The target is a DUF1735 domain-containing protein from Sphingobacterium.

Target sequence: MKRILLALVIASATMLSFNSCTKEYIEDPRTDTFSYTINPQDWTNNNTPAASVSIDVPELSDNYVDFGLVSMSMSNNNRETFNKLPATIQGISYNYEYTTGRITIYAEDPINDNFNVQIDRTLILKVSLTQGR

Starting minibinder: PSEEEIKQMKLAALMTMGSSLKHRMRILKEKAAKGDERAKRELAEAEAMYSFVKEQFYEVEAQ

Predicted starting complex, target first:
């Protein structure tokens, strides 16, 4: 009895672990993707603990803010690889906020409040806007 | 995994927690400045957790 019950618990946990292996094909829900180049001089308060950059995104309408999804990925190596935001890349945390027409990215050290963040390379940002309907 | 690999995994997890807490505190500070009493309480909790994460990070790093 106890051995059978333990086996059922392990089997159930194993099945849950494999659920993410199935690839689903979803018809495009009207997603638009835009690319932005962010140069070091674009950052506000670069070389301080509170570096940020704001990007105007006219396509980011109330519909996306209220009913859609905003997704982002960023490359620090000229489009060779992208990390989905939010991410910590080489010790710097990149978080974001968005509102109608605008995205703001914050760059900071996740542990040291007084670390001056110096963005010294061009970053490529991809923004995907997905409609809710 | 080696002892060093485990250490680096712990440091990465603490950095992720730190990143999330700093972002949450930024949002809560804005709301608290506008008089949101719930945000003031949540901010204090987030600040305490962030202090703990920083302490753990430096403790693990020193190992």
């Amino acid at each position: 009895m106890k051995r059978i019950l333990l086996a059922l618990v392990i089997a159930s946990a194993t099945m849950l672990s494999f659920n993410s292996c199935t690839k689903e094909y979803i018809e495009d829900p009207r997603t638009d993707t835009f690319s932005y180049t962010i140069n070091p001089q674009d950052w506000t308060n670069n070389n301080t603990p509170a570096a940020s950059v704001s990007i105007d995104v006219p396509e980011l309408s109330d519909n996306y803010v209220d009913f859609g999804l905003v997704s982002m990925s960023m490359s620090n190596n000229n489009r060779e690889t992208f990390n989905k935001l939010p991410a910590t890349i080489q010790g710097i945390s990149y978080n974001y906020e968005y509102t109608t027409g605008r995205i703001t990215i914050y760059a900071e050290d996740p542990i040291n409040d007084n670390f001056n963040v110096q963005i010294d390379r061009t970053l490529i940002l991809k923004v995907s806007l997905t409609q809710g309907r | 995994p080696s002892e060093e690999e485990i250490k680096q995994m712990k440091l990465a997890a603490l950095m992720t927690m730190g990143s999330s807490l700093k972002h949450r505190m930024r949002i809560l500070k804005e709301k608290a400045a506008k008089g949101d009493e719930r945000a003031k309480r949540e901010l204090a909790e987030a600040e305490a957790m962030y202090s703990f994460v920083k302490e753990q990070f430096y403790e693990v790093e020193a190992q």

All structures and outcomes here are computed predictions, and none comes from an experiment.

Step 1 makes two swaps in the binder, R26M+Y50L, and the variant ranks lower than the start. In helix 1, Arg26 rests against target Tyr106 and forms a salt bridge with target Glu108, whereas methionine finds no lasting partner. In helix 2, Tyr50 hydrogen-bonds to target Asp113 and the backbone of target Pro110 and Ile111, whereas leucine only grazes Pro110. The binder also shifts, and its Met15 packs more widely. Lost polar contacts probably explain the decline, though neither swap can be singled out. The start remains the working design.

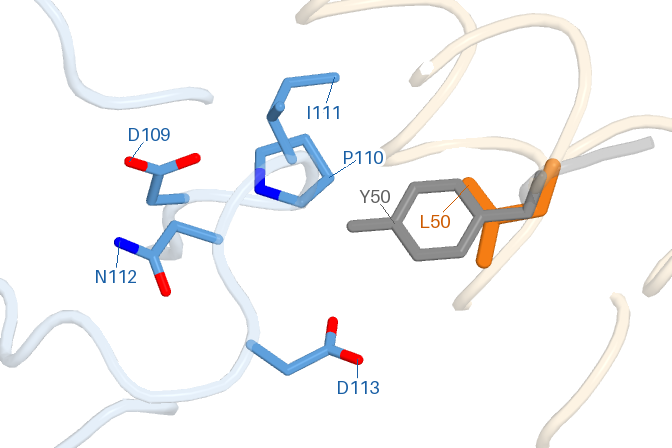
Y50L beside target residues Asp109 to Asp113, with the old side chain in gray, the new one in orange and the target's residues in blue. Only one of the repeated predictions is pictured each time, with dashes for its possible hydrogen bonds; the text counts only contacts that most of the models share.

With S19G in step 2, predicted affinity decreases. The hydroxyl of binder Ser19, in helix 1, hydrogen-bonds to the target's strand residues Ser93 and Asn95. Glycine has no side chain to make these bonds, and its flexibility may also destabilize the helix. Serine stays.

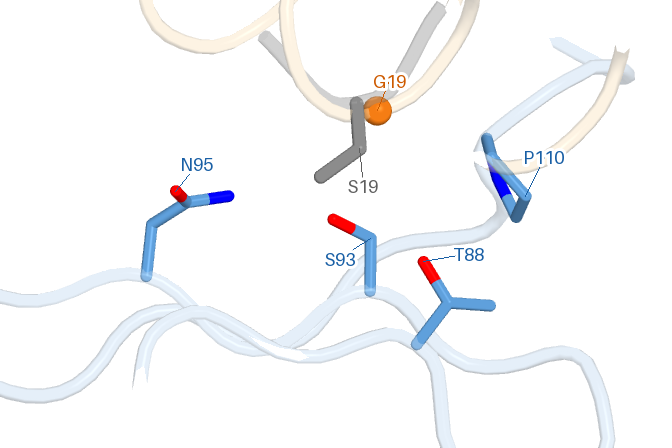
S19G with target Thr88, Ser93, Asn95 and Pro110.

Step 3, Y58I, is predicted to weaken binding. Binder Tyr58, in helix 2, leans on Ile111 in a target loop, while isoleucine holds no consistent contact. The shorter, branched side chain likely cannot span the gap that the ring fills, and the swap is dropped.

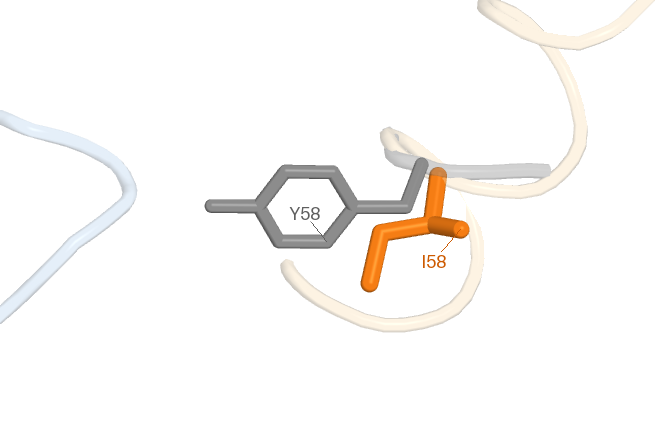
Y58I, with the old binder laid onto the new pose and no target residue near enough to draw.

Step 4 combines M15T+K54F and ranks far lower. Binder Met15 ordinarily sits against target Pro110, while binder Lys54 lies along target Ile111 and pairs with the charge of target Asp113. The variant cannot be placed reliably on the target, so its contacts are unknown. Threonine's shorter reach and phenylalanine's lack of charge are both plausible causes. Neither swap is kept.

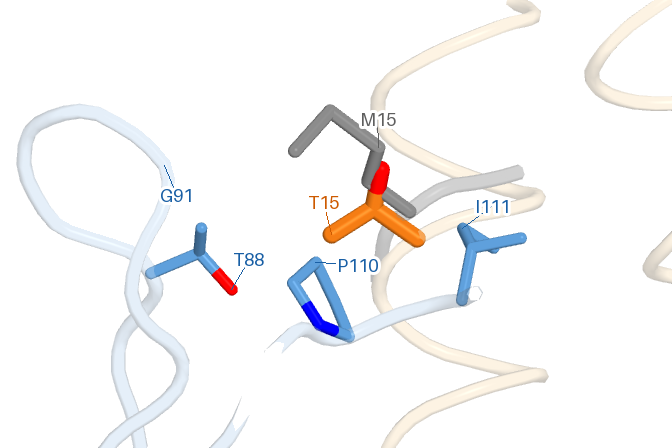
M15T with target Thr88, Gly91, Pro110 and Ile111.

In step 5 the swap is K54R, and predicted binding is weaker. Arginine still packs against target Ile111 and adds a hydrogen bond to its backbone, while binder Tyr58 gains one to target Asn112. However, the salt bridge to target Asp113 disappears. The placement of the positive charge seems to matter more than the added bonds, so the working design retains lysine.

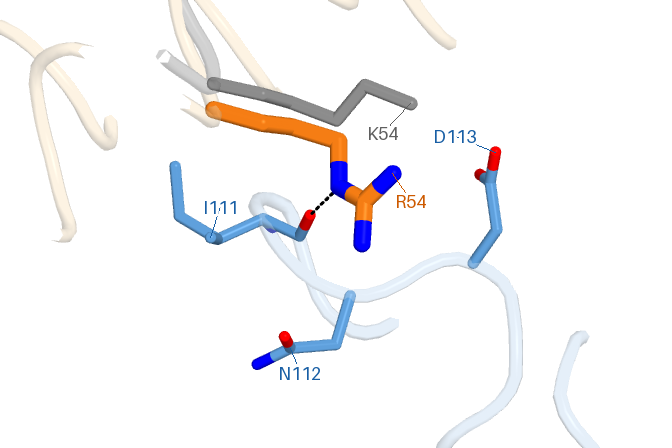
K54R with target Ile111, Asn112 and Asp113.

Step 6 introduces R26E, and predicted affinity decreases sharply. Binder Arg26 offers a positive charge to target Glu108, and glutamate reverses that charge on a face that also carries target Glu97. No dependable binding arrangement emerges. Repulsion is a reasonable inference, and Arg26 stays.

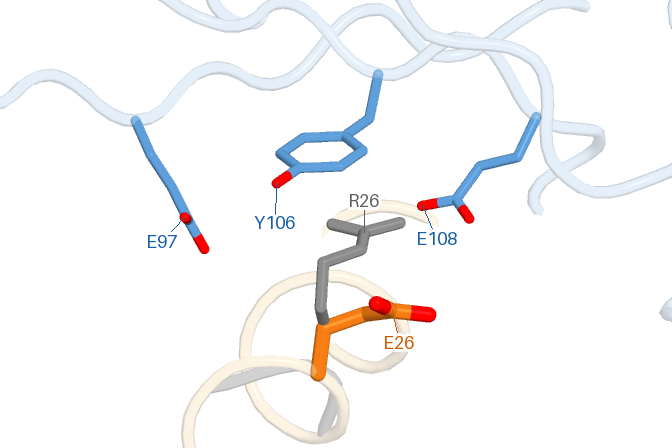
R26E laid onto the earlier design's pose, with target Glu97, Tyr106 and Glu108.

The step 7 variant, G18A+K54G, is far inferior by the score. Beforehand, binder Gly18 just brushes target Pro110, and afterwards the binder's position is uncertain. Glycine at 54 can supply neither lysine's packing nor its salt bridge, and alanine at 18 might crowd the target loop. The two effects cannot be separated, and both swaps are discarded.

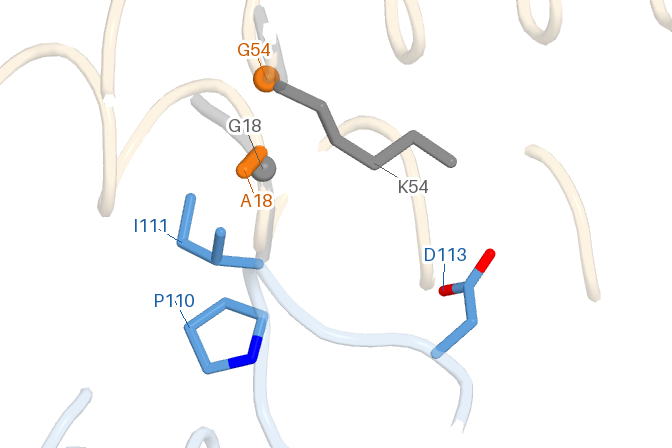
G18A+K54G with target Pro110, Ile111 and Asp113.

Step 8 makes Y50H, and the design ranks higher. Histidine preserves the hydrogen bond to the backbone of target Pro110 but gives up tyrosine's packing and its bonds to target Ile111 and Asp113. The contacts alone do not explain the gain. Perhaps a smaller polar ring fits more easily beside the loop while still donating a hydrogen bond, which the leucine side chain of step 1 cannot do. The working design now carries Y50H.

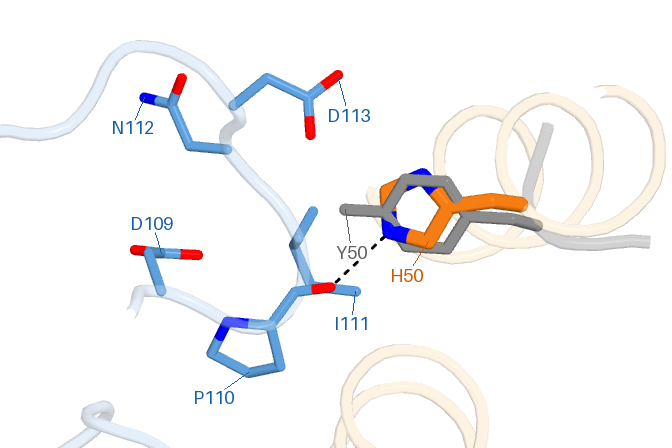
Y50H beside target residues Asp109 to Asp113.

Step 9 adds I27V+F57L, and predicted binding is much weaker. In the working design, binder Ile27 only skims target Glu97, while binder Phe57 rests on target Ile111. The variant yields no trustworthy model of the complex. Both swaps shrink a hydrophobic side chain, which could loosen packing at the interface or within the binder, and neither is carried forward.

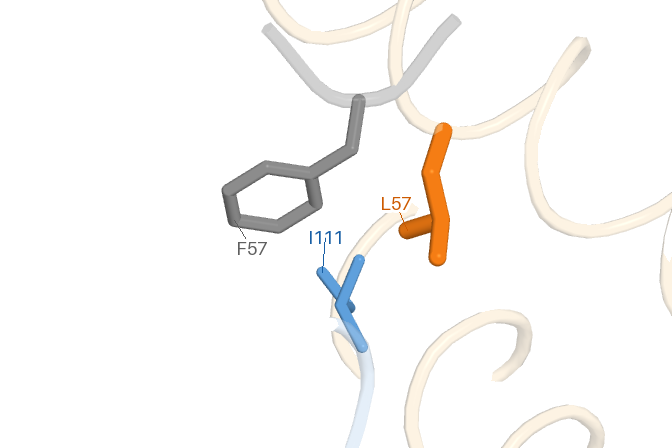
F57L with target Ile111.

E30D, in step 10, leaves the ranking about the same. Binder Glu30, in helix 1, sits near the like charge of target Glu97, and the shorter aspartate makes no persistent target contact. Merely drawing the negative charge back appears to gain little. The working design keeps Glu30.

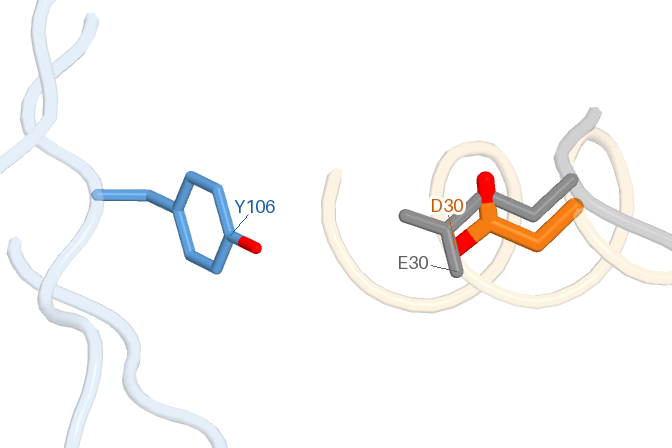
E30D with target Tyr106.

Step 11 pairs L14I+I27L and is inferior by the score. Before and after, binder position 14 lightly meets target Ile111, and position 27 does the same with target Glu97. Binder Lys22 even gains a hydrogen bond to the backbone of target Asn112. These contacts leave the decline unexplained, and the pair is set aside.

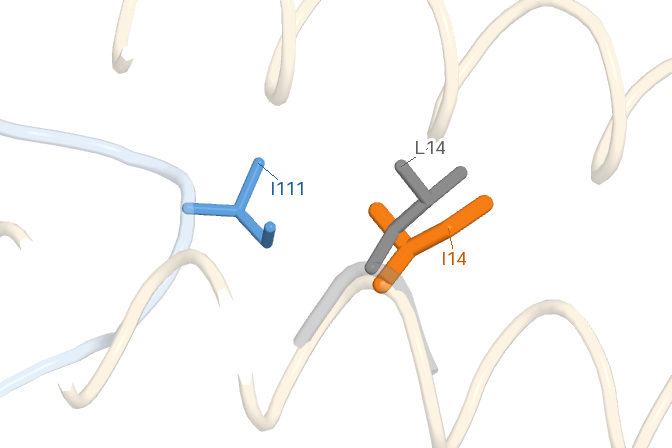
L14I with target Ile111.

In step 12, R26Y+E30D is predicted to weaken binding greatly. No reliable placement is found, but E30D alone changes little, so suspicion falls on R26Y. Tyrosine could in principle pack against target Tyr106, yet it cannot replace arginine's salt bridge to target Glu108. A need for positive charge here would also fit the methionine and glutamate results. The working design is unchanged.

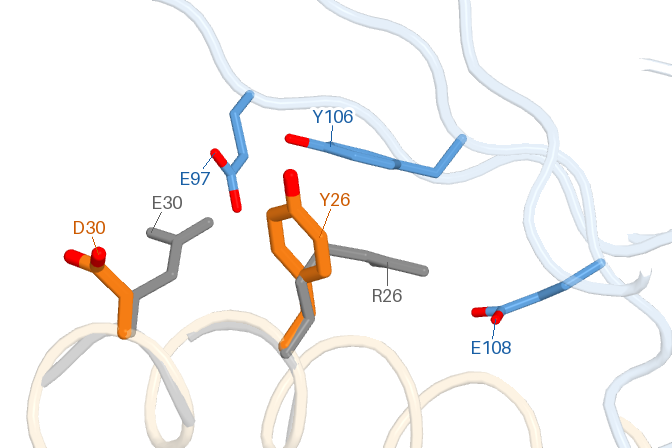
R26Y+E30D laid onto the earlier design's pose, with target Glu97, Tyr106 and Glu108.

Step 13, K22N+E30V, ranks far lower. Binder Lys22 extends from helix 1 across target Glu108 and Pro110, hydrogen-bonds to the backbone of target Asp109 and forms a salt bridge with target Asp113. Asparagine keeps the backbone bond and both packs against and hydrogen-bonds to Glu108, but it loses Pro110 and Asp113. Binder Val30 has no stable partner. Binder Lys54 also loses its bridge to Asp113, although it and Tyr58 gain bonds to target Asn112. Leaving Asp113 without either lysine is a likely cost, but an effect of valine cannot be excluded. Both swaps are dropped.

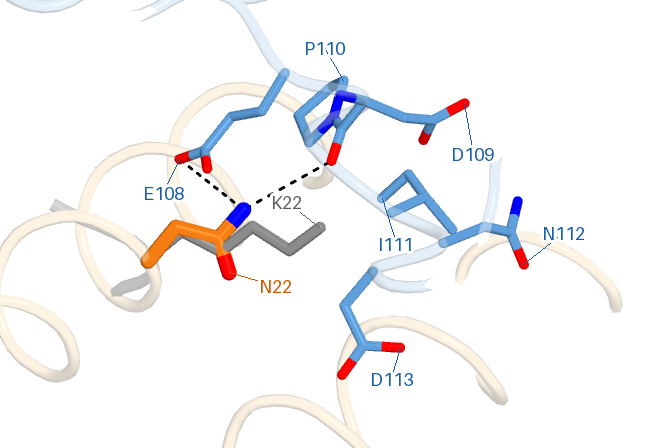
K22N beside target residues Glu108 to Asp113.

With H23L+K54N in step 14, predicted affinity decreases steeply. Binder His23 lies against target Asn95 in the working design, and the variant's placement is too uncertain to read. Leucine would put a nonpolar group by that polar residue, and asparagine at 54 lacks the charge to pair with target Asp113. Either could contribute, and neither is kept.

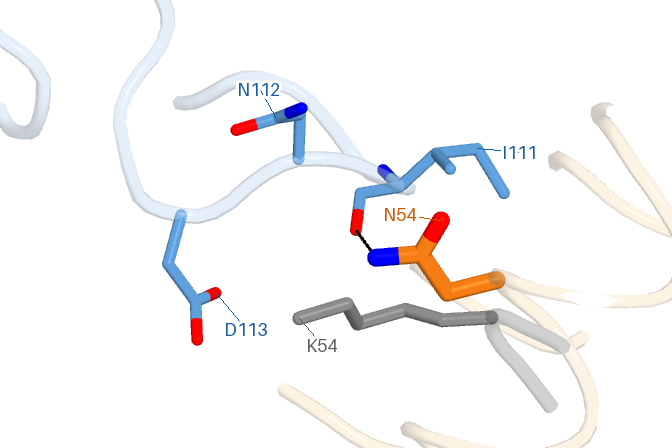
K54N with target Ile111, Asn112 and Asp113.

Step 15 makes T16E+E30R, and predicted binding is stronger. Binder Thr16, in helix 1, has no regular target contact, whereas the longer glutamate hydrogen-bonds to target Thr88. At binder position 30, arginine replaces a like charge near target Glu97 with a salt bridge to it. Creating an attraction may achieve what shortening the acid in step 10 does not, although the gain cannot be assigned to either swap alone. Both join Y50H in the working design.

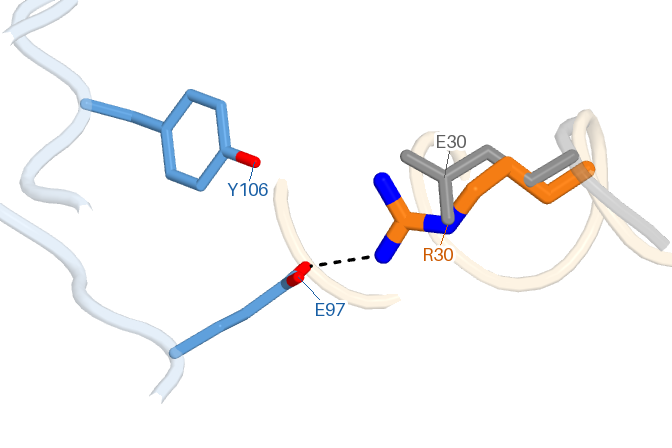
E30R with target Glu97 and Tyr106.

Step 16 applies V53I+F57L, and the variant ranks far lower. Binder position 53 stays at the fringe of target Ile111, and Leu57 packs against that residue as Phe57 does. The visible loss is the salt bridge between binder Lys54 and target Asp113, which suggests that altered packing along helix 2 displaces the lysine. F57L also features in the large decline of step 9, but it is never tested alone. The pair is discarded.

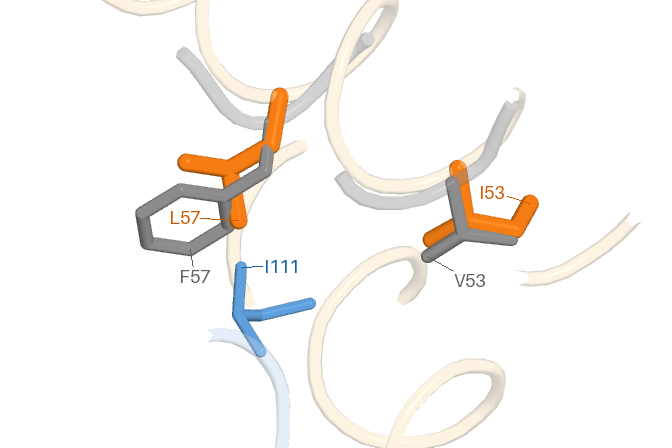
V53I+F57L with target Ile111.

The best design overall is that of step 15, carrying T16E+E30R+Y50H. It ranks far higher than the start, and its interface is predicted with confidence.

Final sequence: PSEEEIKQMKLAALMEMGSSLKHRMRILKRKAAKGDERAKRELAEAEAMHSFVKEQFYEVEAQ

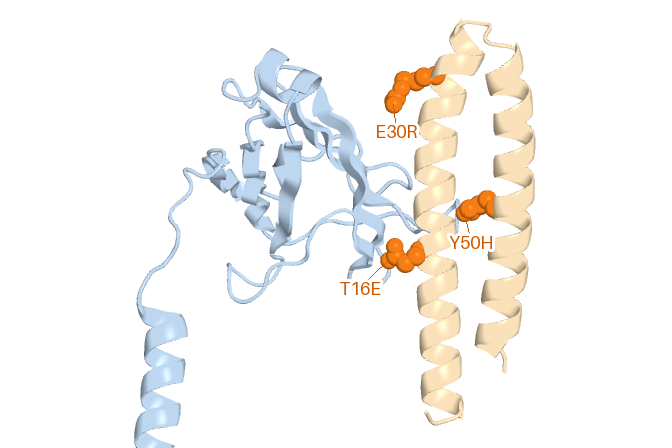
The whole final complex, with the target in pale blue, the binder in pale orange and the side chains from T16E+E30R+Y50H as orange spheres.

For this target, the predictions favor well-placed positive charges facing its acidic residues: binder Lys22 and Lys54 at target Asp113, Arg26 at target Glu108, and Arg30 at target Glu97. Along the target's strands they favor polar side chains, with binder Ser19 bonding to Ser93 and Asn95, binder His23 lying on Asn95 and Glu97, and binder Glu16 reaching Thr88. The support for Glu16 and Arg30 is joint. At the target loop, they favor histidine at binder position 50 for the backbone of Pro110, and they retain binder Met15 against Pro110 and the rings of binder Phe57 and Tyr58 against Ile111.

The predictions argue against removing or reversing those positive charges, stripping the hydroxyl from position 19, or trading the rings at 57 and 58 for smaller aliphatic groups, although several of these warnings rest on paired swaps. Even conservative swaps deserve caution, since every variant that loses the salt bridge from binder Lys54 to target Asp113 ranks lower.